Walking an antibody across the helical face of an aphid MADF domain

The target was a MADF domain-containing protein from the potato aphid, Macrosiphum euphorbiae, and the sequence shown may be only one domain of it: MDLEMLIELVRERKCLYNMSEKNYSDHQLKENLWREIASTLKQPVENCKKSWTNLRDAFRRAAKKSVTKSGQKSKNIKKMEI
The starting binder was an antibody Fv, a heavy-chain variable domain paired with a light-chain variable domain: VH: QVQLVQSGAEVKKPGSSVKVSCKASGGSIYTLRISWVRQAPGQGLEWMGWIFDFIDVANYAQKFQGRVIITADESSNTAYMELNSLKSEDTAVYYCAKEQFKYDSSTGRIYLEGLEIWGQGTMVTVSS VL: DIVLTQTPLSLPVSLGDQASISCRSSQSLLNSNGINLLHWYLQKPGQSPKLLIYKASDRASGVPDRFSGSGSGTDFTLKISRVEAEDLGVYFCSQSLDLSTTTFGAGTKLELK

All structures and outcomes here are computed, with binding judged from a model's own view of the interface, and nothing was measured. Residues are numbered sequentially along each chain, so the numbers differ from standard antibody schemes.

The site was mostly helical. Its greasy center was target L3, I7, L55, A58, F59 and A63, and around it lay charged and polar residues: target E4, R11, K14, S51, N54, R56 and K65. The heavy chain did most of the work. In CDR-H2, W50, F52, F54 and I55 covered the center, while in CDR-H3, F101, I110 and L112 packed beside them and K98 formed a salt bridge with target E4. The light chain added a few contacts through CDR-L3. Each mutant below was built on the best design so far, called the parent.

The first mutant carried heavy-chain D104H, in CDR-H3. D104 had no steady contact with the target. The mutant was expected to be a weaker binder, by a plain margin. H104 made no steady contact either, so the contacts do not explain the loss. The parent stayed as it was.

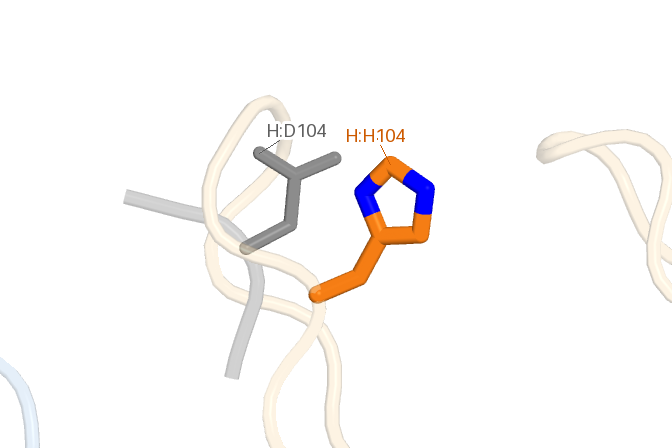
Heavy-chain D104H, with the old side chain in gray and the new one in orange; target residues are blue in these close-ups, but none is close enough to be drawn here. These views use one predicted model apiece and draw its polar contacts as dashes; some don't hold up in repeat predictions, and the text doesn't count them.

The next mutant carried heavy-chain V57L, in CDR-H2, where V57 packed on target A63. The modelled interface deteriorated badly, and the parent was kept. L57 reached target F59 and R60 as well as A63, yet Y30, T31 and F54 of the heavy chain each lost a contact. The larger side chain may have been too bulky for this spot.

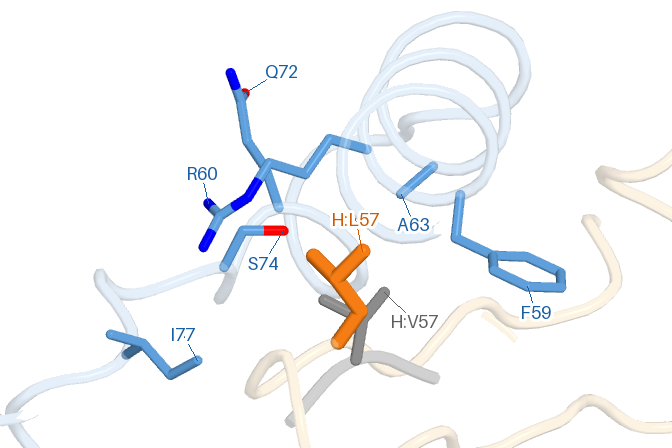
Heavy-chain V57L, with target F59, R60, A63, Q72, S74 and I77.

Two mutations came together next: heavy-chain L32H in CDR-H1 and L112W in CDR-H3. L32 only grazed target E4, while L112 packed on target F59. The pair was computed to be strongly unfavorable and was dropped. H32 gained a hydrogen bond to target E4 and W112 still packed on F59, but the pose shifted, and heavy-chain R33 and F52 lost packing on target F59 and I7. The bulk of tryptophan may have contributed, though the two mutations cannot be separated.

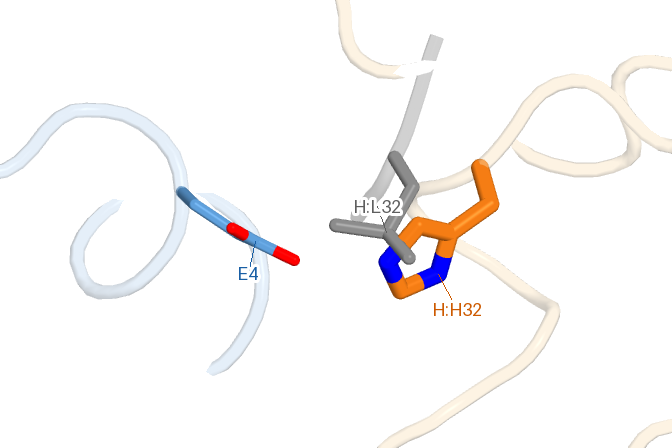
Heavy-chain L32H, with target E4.

Another double mutant joined heavy-chain F54Y in CDR-H2 to Y103E in CDR-H3. F54 packed on target I7, W52, L55 and R56; Y103 packed on target L3, S51 and N54 and hydrogen-bonded to N54. Together they were expected to hurt binding, clearly but not drastically, so the parent did not change. Y54 lost target L55 and picked up M80, and E103 hydrogen-bonded to target S51 and N54 but no longer packed on L3. Lost greasy contact is one possible reason.

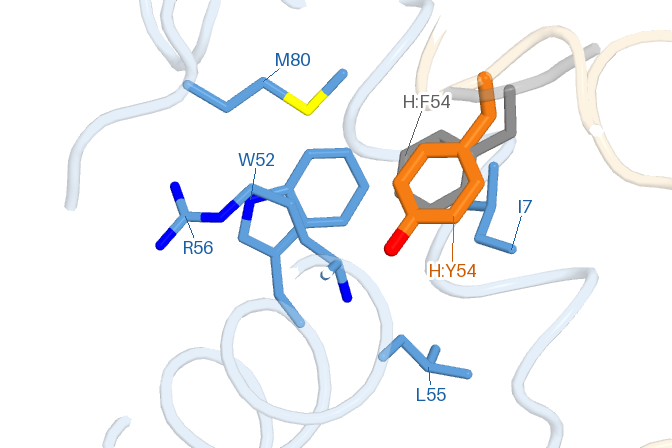
Heavy-chain F54Y, with target I7, W52, L55, R56 and M80.

Heavy-chain F52W and F54I followed as a pair, both in CDR-H2. F52 packed on target I7 and F59, and F54 made the contacts just described. The predicted binding was about level with the parent, which was retained. W52 spread over target I7, W52, L55, R56 and F59, while I54 turned to target R11, Y17 and W52. The broader tryptophan may have made up for the contacts that position 54 gave up.

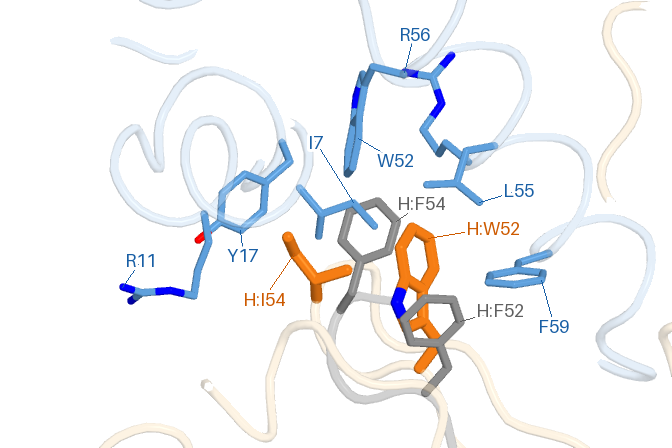
Heavy-chain F54I and F52W, with target I7, R11, Y17, W52, L55, R56 and F59.

The next pair sat in CDR-H3: heavy-chain G108N and I110L. The backbone of G108 hydrogen-bonded to target N54, and I110 packed on target L55, A58 and F59. The modelled interface deteriorated sharply, and the pair was not carried forward. N108 only skimmed target K50 and N54, and L110 lost A58. The missing hydrogen bond may have mattered, but this mutant cannot say which mutation did the damage.

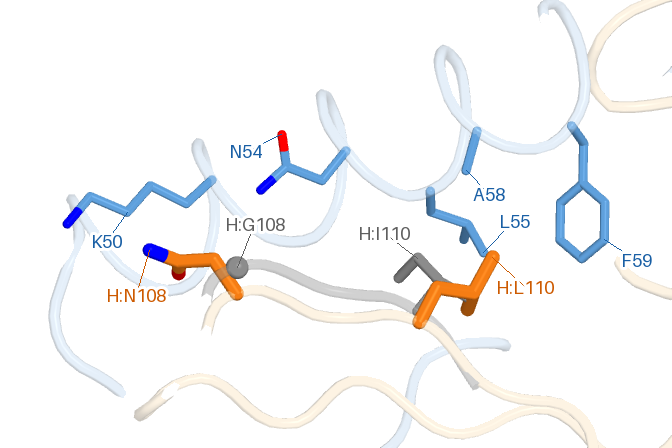
Heavy-chain I110L and G108N, with target K50, N54, L55, A58 and F59.

Heavy-chain Y103F was then combined with light-chain D98N, in CDR-L3. Y103 packed on target L3, S51 and N54 and hydrogen-bonded to N54; D98 formed a salt bridge with target K65. This mutant was expected to be a weaker binder, and the parent stood. F103 kept the packing but lost the hydrogen bond, N98 had no steady contact, and the pose shifted. Phenylalanine lacks tyrosine's hydroxyl and asparagine has no charge, so either loss could have contributed.

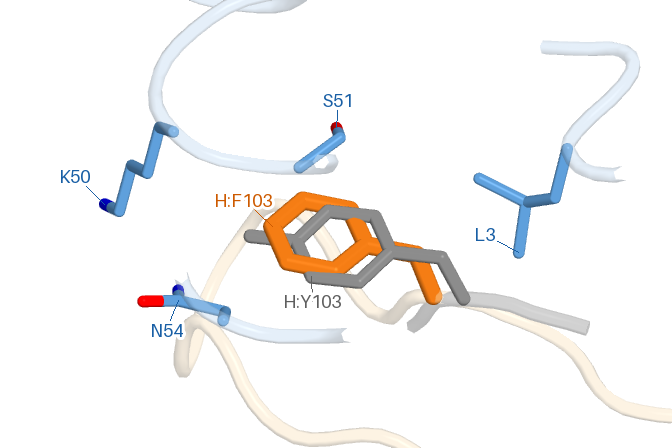
Heavy-chain Y103F, with target L3, K50, S51 and N54.

Heavy-chain F54I returned, this time with Y103E. The old residues were the same F54, on target I7, W52, L55 and R56, and Y103, on target L3, S51 and N54. The combination was computed to be favorable and became the new parent. I54 packed on target I7, R11, Y17 and W52, while E103 packed on L3 and S51 and hydrogen-bonded to S51 and N54. The pose shifted too, and heavy-chain F52 gained target L55. The acid probably suited its polar neighbors, but neither mutation was tested alone.

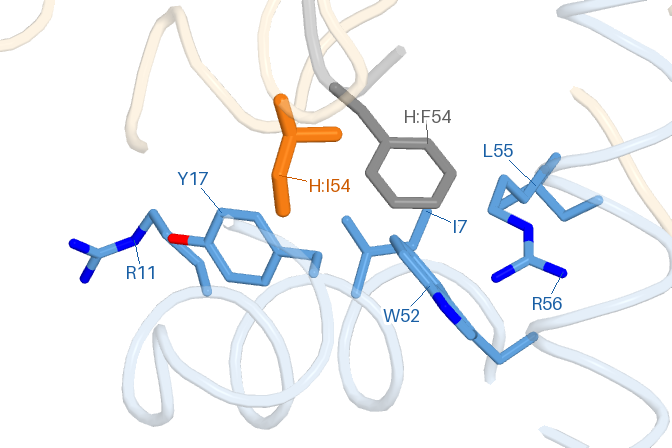
Heavy-chain F54I, with target I7, R11, Y17, W52, L55 and R56.

On that parent came heavy-chain Y30S, in CDR-H1, where Y30 packed on target R11 and Y17. The modelled interface improved again, and Y30S was carried forward. S30 made only slight contact with target R11, so the contacts alone do not account for the gain. A small polar side chain may simply sit more easily at this spot.

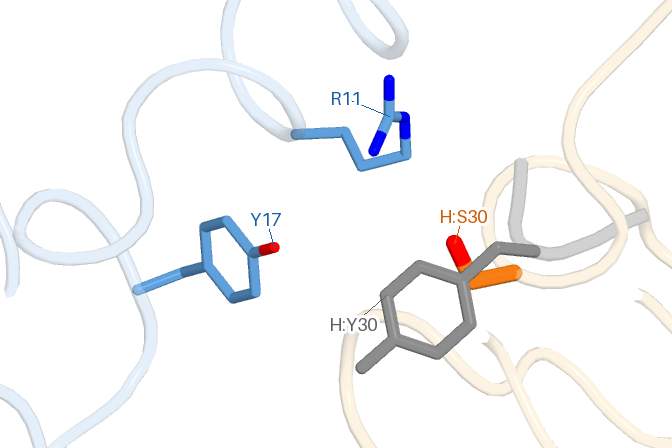
Heavy-chain Y30S, with target R11 and Y17.

Heavy-chain I55Y was next, in CDR-H2, where I55 packed on target W52 and R56. It was expected neither to help nor to hurt, so the parent was unchanged. Y55 added contacts with target L55 and F59, but heavy-chain F52 lost its packing on I7 and L55. The new aromatic contacts seem to have replaced old ones rather than added to them.

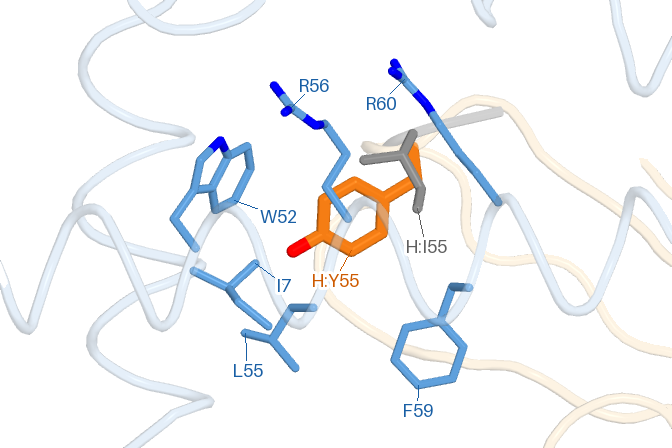
Heavy-chain I55Y, with target I7, W52, L55, R56, F59 and R60.

Heavy-chain G108R went into CDR-H3, at a glycine that now made only glancing contact with target N54. The predicted binding was essentially unchanged, and the parent was kept. R108 hydrogen-bonded to target N47 and S51 and packed on K50, while E103 lost its hydrogen bond to N54. Placing one positive charge near another may have offset the new bonds.

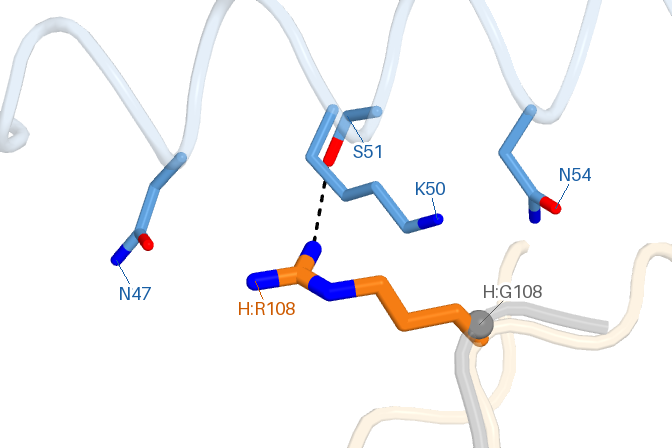
Heavy-chain G108R, with target N47, K50, S51 and N54.

Heavy-chain I54Y was paired with light-chain S100D. I54 packed on target R11, Y17 and W52; the side chain of S100 hydrogen-bonded to the backbone of target A62 and packed on that residue. The pair was expected to hurt severely and was rejected. Y54 gained hydrogen bonds to the backbone of target I7 and R11 and packed on V10 as well, whereas D100 kept only its packing on A62. The lost light-chain bond may be part of the reason, but the mutations were not separated.

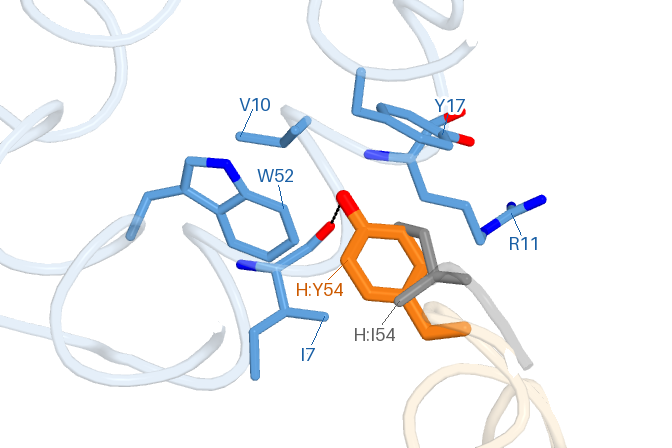
Heavy-chain I54Y, with target I7, V10, R11, Y17 and W52.

Heavy-chain G108T tried a small polar residue where the glycine lightly touched target N54. This mutant was computed to be on a par with the parent, which remained in place. The backbone of T108 hydrogen-bonded to target N54. That one bond was apparently not enough to shift the prediction.

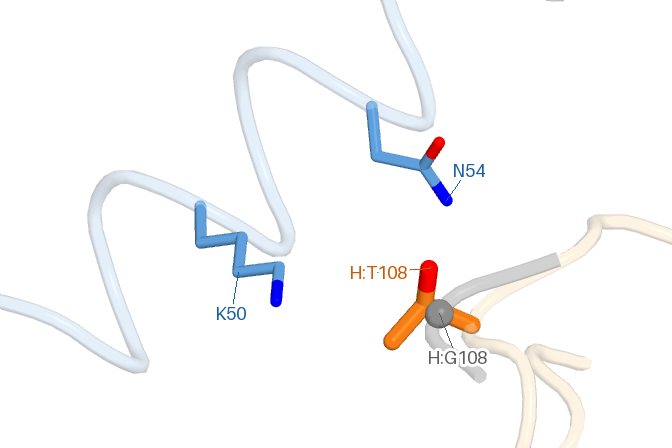
Heavy-chain G108T, with target K50 and N54.

Heavy-chain I110L was then tried alone. In this parent, I110 packed on target N54, L55, A58 and F59. No real change in binding was predicted, and the parent stayed. L110 kept L55, A58 and F59, though E103 lost its hydrogen bond to N54. The two side chains are similar in size and equally greasy, which fits the result.

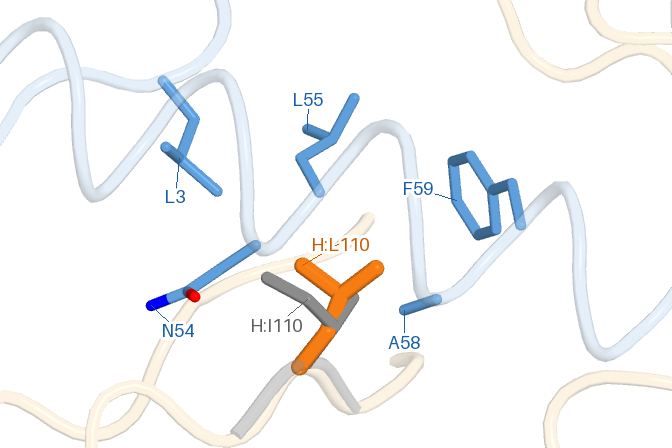
Heavy-chain I110L, with target L3, N54, L55, A58 and F59.

Heavy-chain G108L put a greasy side chain at the position beside target N54. The modelled interface neither improved nor deteriorated, so the glycine was retained. L108 packed on target K50, while E103 lost its packing on S51 and its bond to N54, and light-chain L99 lost F59. Why those losses cost so little is not clear from the contacts.

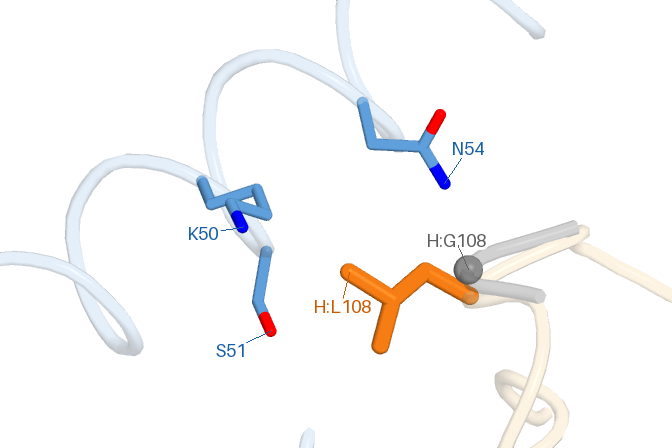
Heavy-chain G108L, with target K50, S51 and N54.

Heavy-chain I110V shortened the side chain that packed on target N54, L55, A58 and F59. It was expected to bind about as well as the parent, which did not change. V110 still packed on L55 and F59, but E103 lost S51 packing and its N54 bond. Keeping a greasy side chain against the center was probably what counted.

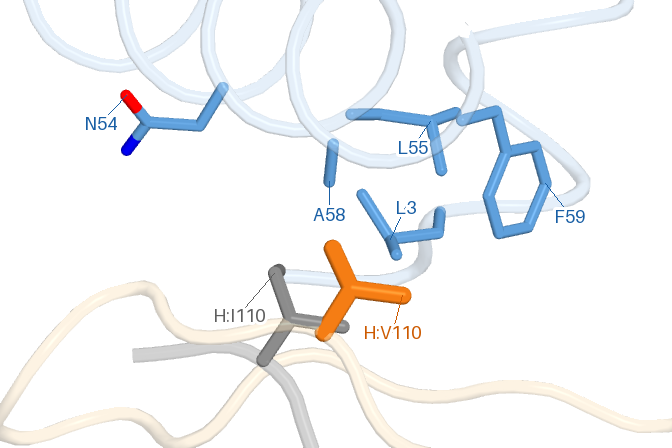
Heavy-chain I110V, with target L3, N54, L55, A58 and F59.

Heavy-chain F52Y, in CDR-H2, altered a residue that packed on target I7, L55 and F59. Again the predicted binding held steady, and the parent was kept. Y52 stayed on L55 and F59 but left I7, and the salt bridge between heavy-chain K98 and target E4 was lost. Tyrosine is still aromatic, which may be why it was tolerated.

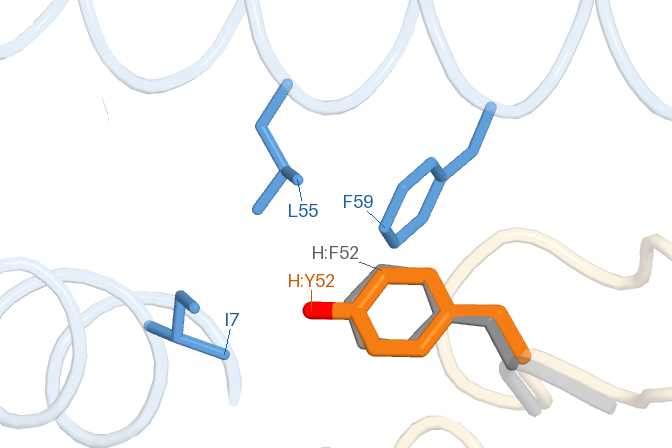
Heavy-chain F52Y, with target I7, L55 and F59.

Heavy-chain K98R, in CDR-H3, replaced the lysine that formed a salt bridge with target E4. The swap was computed to be neutral, and the parent was left alone. R98 formed the same salt bridge, as expected of another positively charged side chain, while light-chain L99 lost its packing on F59.

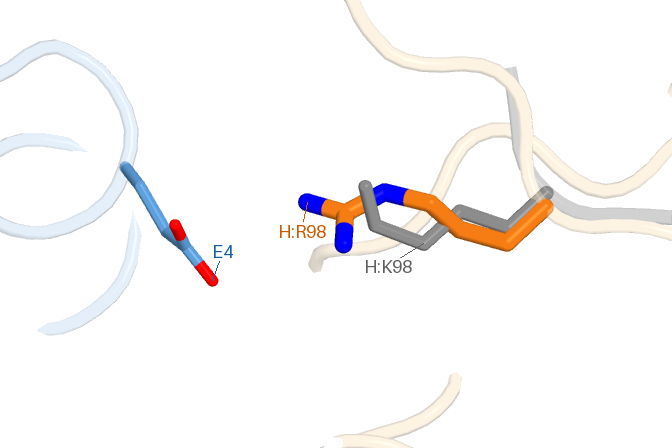
Heavy-chain K98R, with target E4.

The best design overall was therefore the Y30S mutant, which carried heavy-chain F54I, Y103E and Y30S and was expected to be a far stronger binder than the start: VH: QVQLVQSGAEVKKPGSSVKVSCKASGGSISTLRISWVRQAPGQGLEWMGWIFDIIDVANYAQKFQGRVIITADESSNTAYMELNSLKSEDTAVYYCAKEQFKEDSSTGRIYLEGLEIWGQGTMVTVSS VL: DIVLTQTPLSLPVSLGDQASISCRSSQSLLNSNGINLLHWYLQKPGQSPKLLIYKASDRASGVPDRFSGSGSGTDFTLKISRVEAEDLGVYFCSQSLDLSTTTFGAGTKLELK

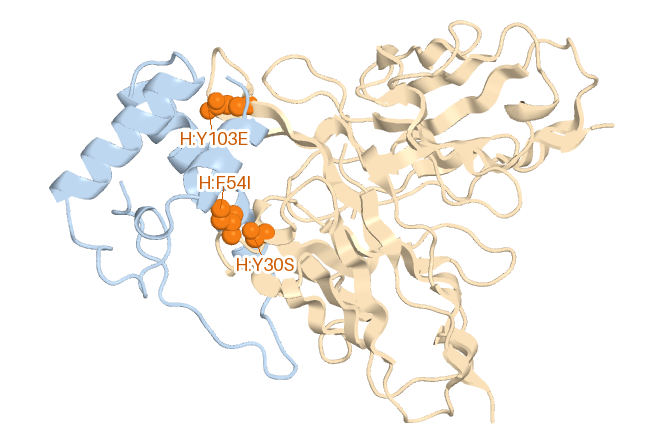
The whole final complex, with the target in pale blue, the binder in pale orange, and the side chains that differ from the start as orange spheres.

What the predictions favor is a greasy core centered on target F59, ringed by matched polar and charged contacts. Heavy-chain W50, F52, F101, I110 and L112, with light-chain L99, supply that core. Position 110 accepted isoleucine, leucine or valine in the later parent, and position 52 accepted phenylalanine or tyrosine. Position 55 took isoleucine or tyrosine equally well.

At position 54, facing target R11, Y17 and W52, isoleucine is favored over tyrosine: with E103 present, the two were compared directly. At position 103, glutamate looks well suited to target S51 and N54, although it was never tested alone. Position 98 wants a positive charge opposite target E4, but the salt bridge may not be decisive, since F52Y lost it at no predicted cost. At position 30, a small serine is favored over tyrosine.

Some changes are best avoided. The predictions disfavor leucine in place of V57 and histidine in place of D104. They also speak against L32H with L112W, and against light-chain D98N or S100D in the combinations tried, though the blame there remains unassigned. Position 108 tolerated arginine, threonine and leucine; asparagine was tried only alongside I110L in the starting design, where the pair did badly. The broader lesson is that a new contact counts for little if neighboring residues lose theirs.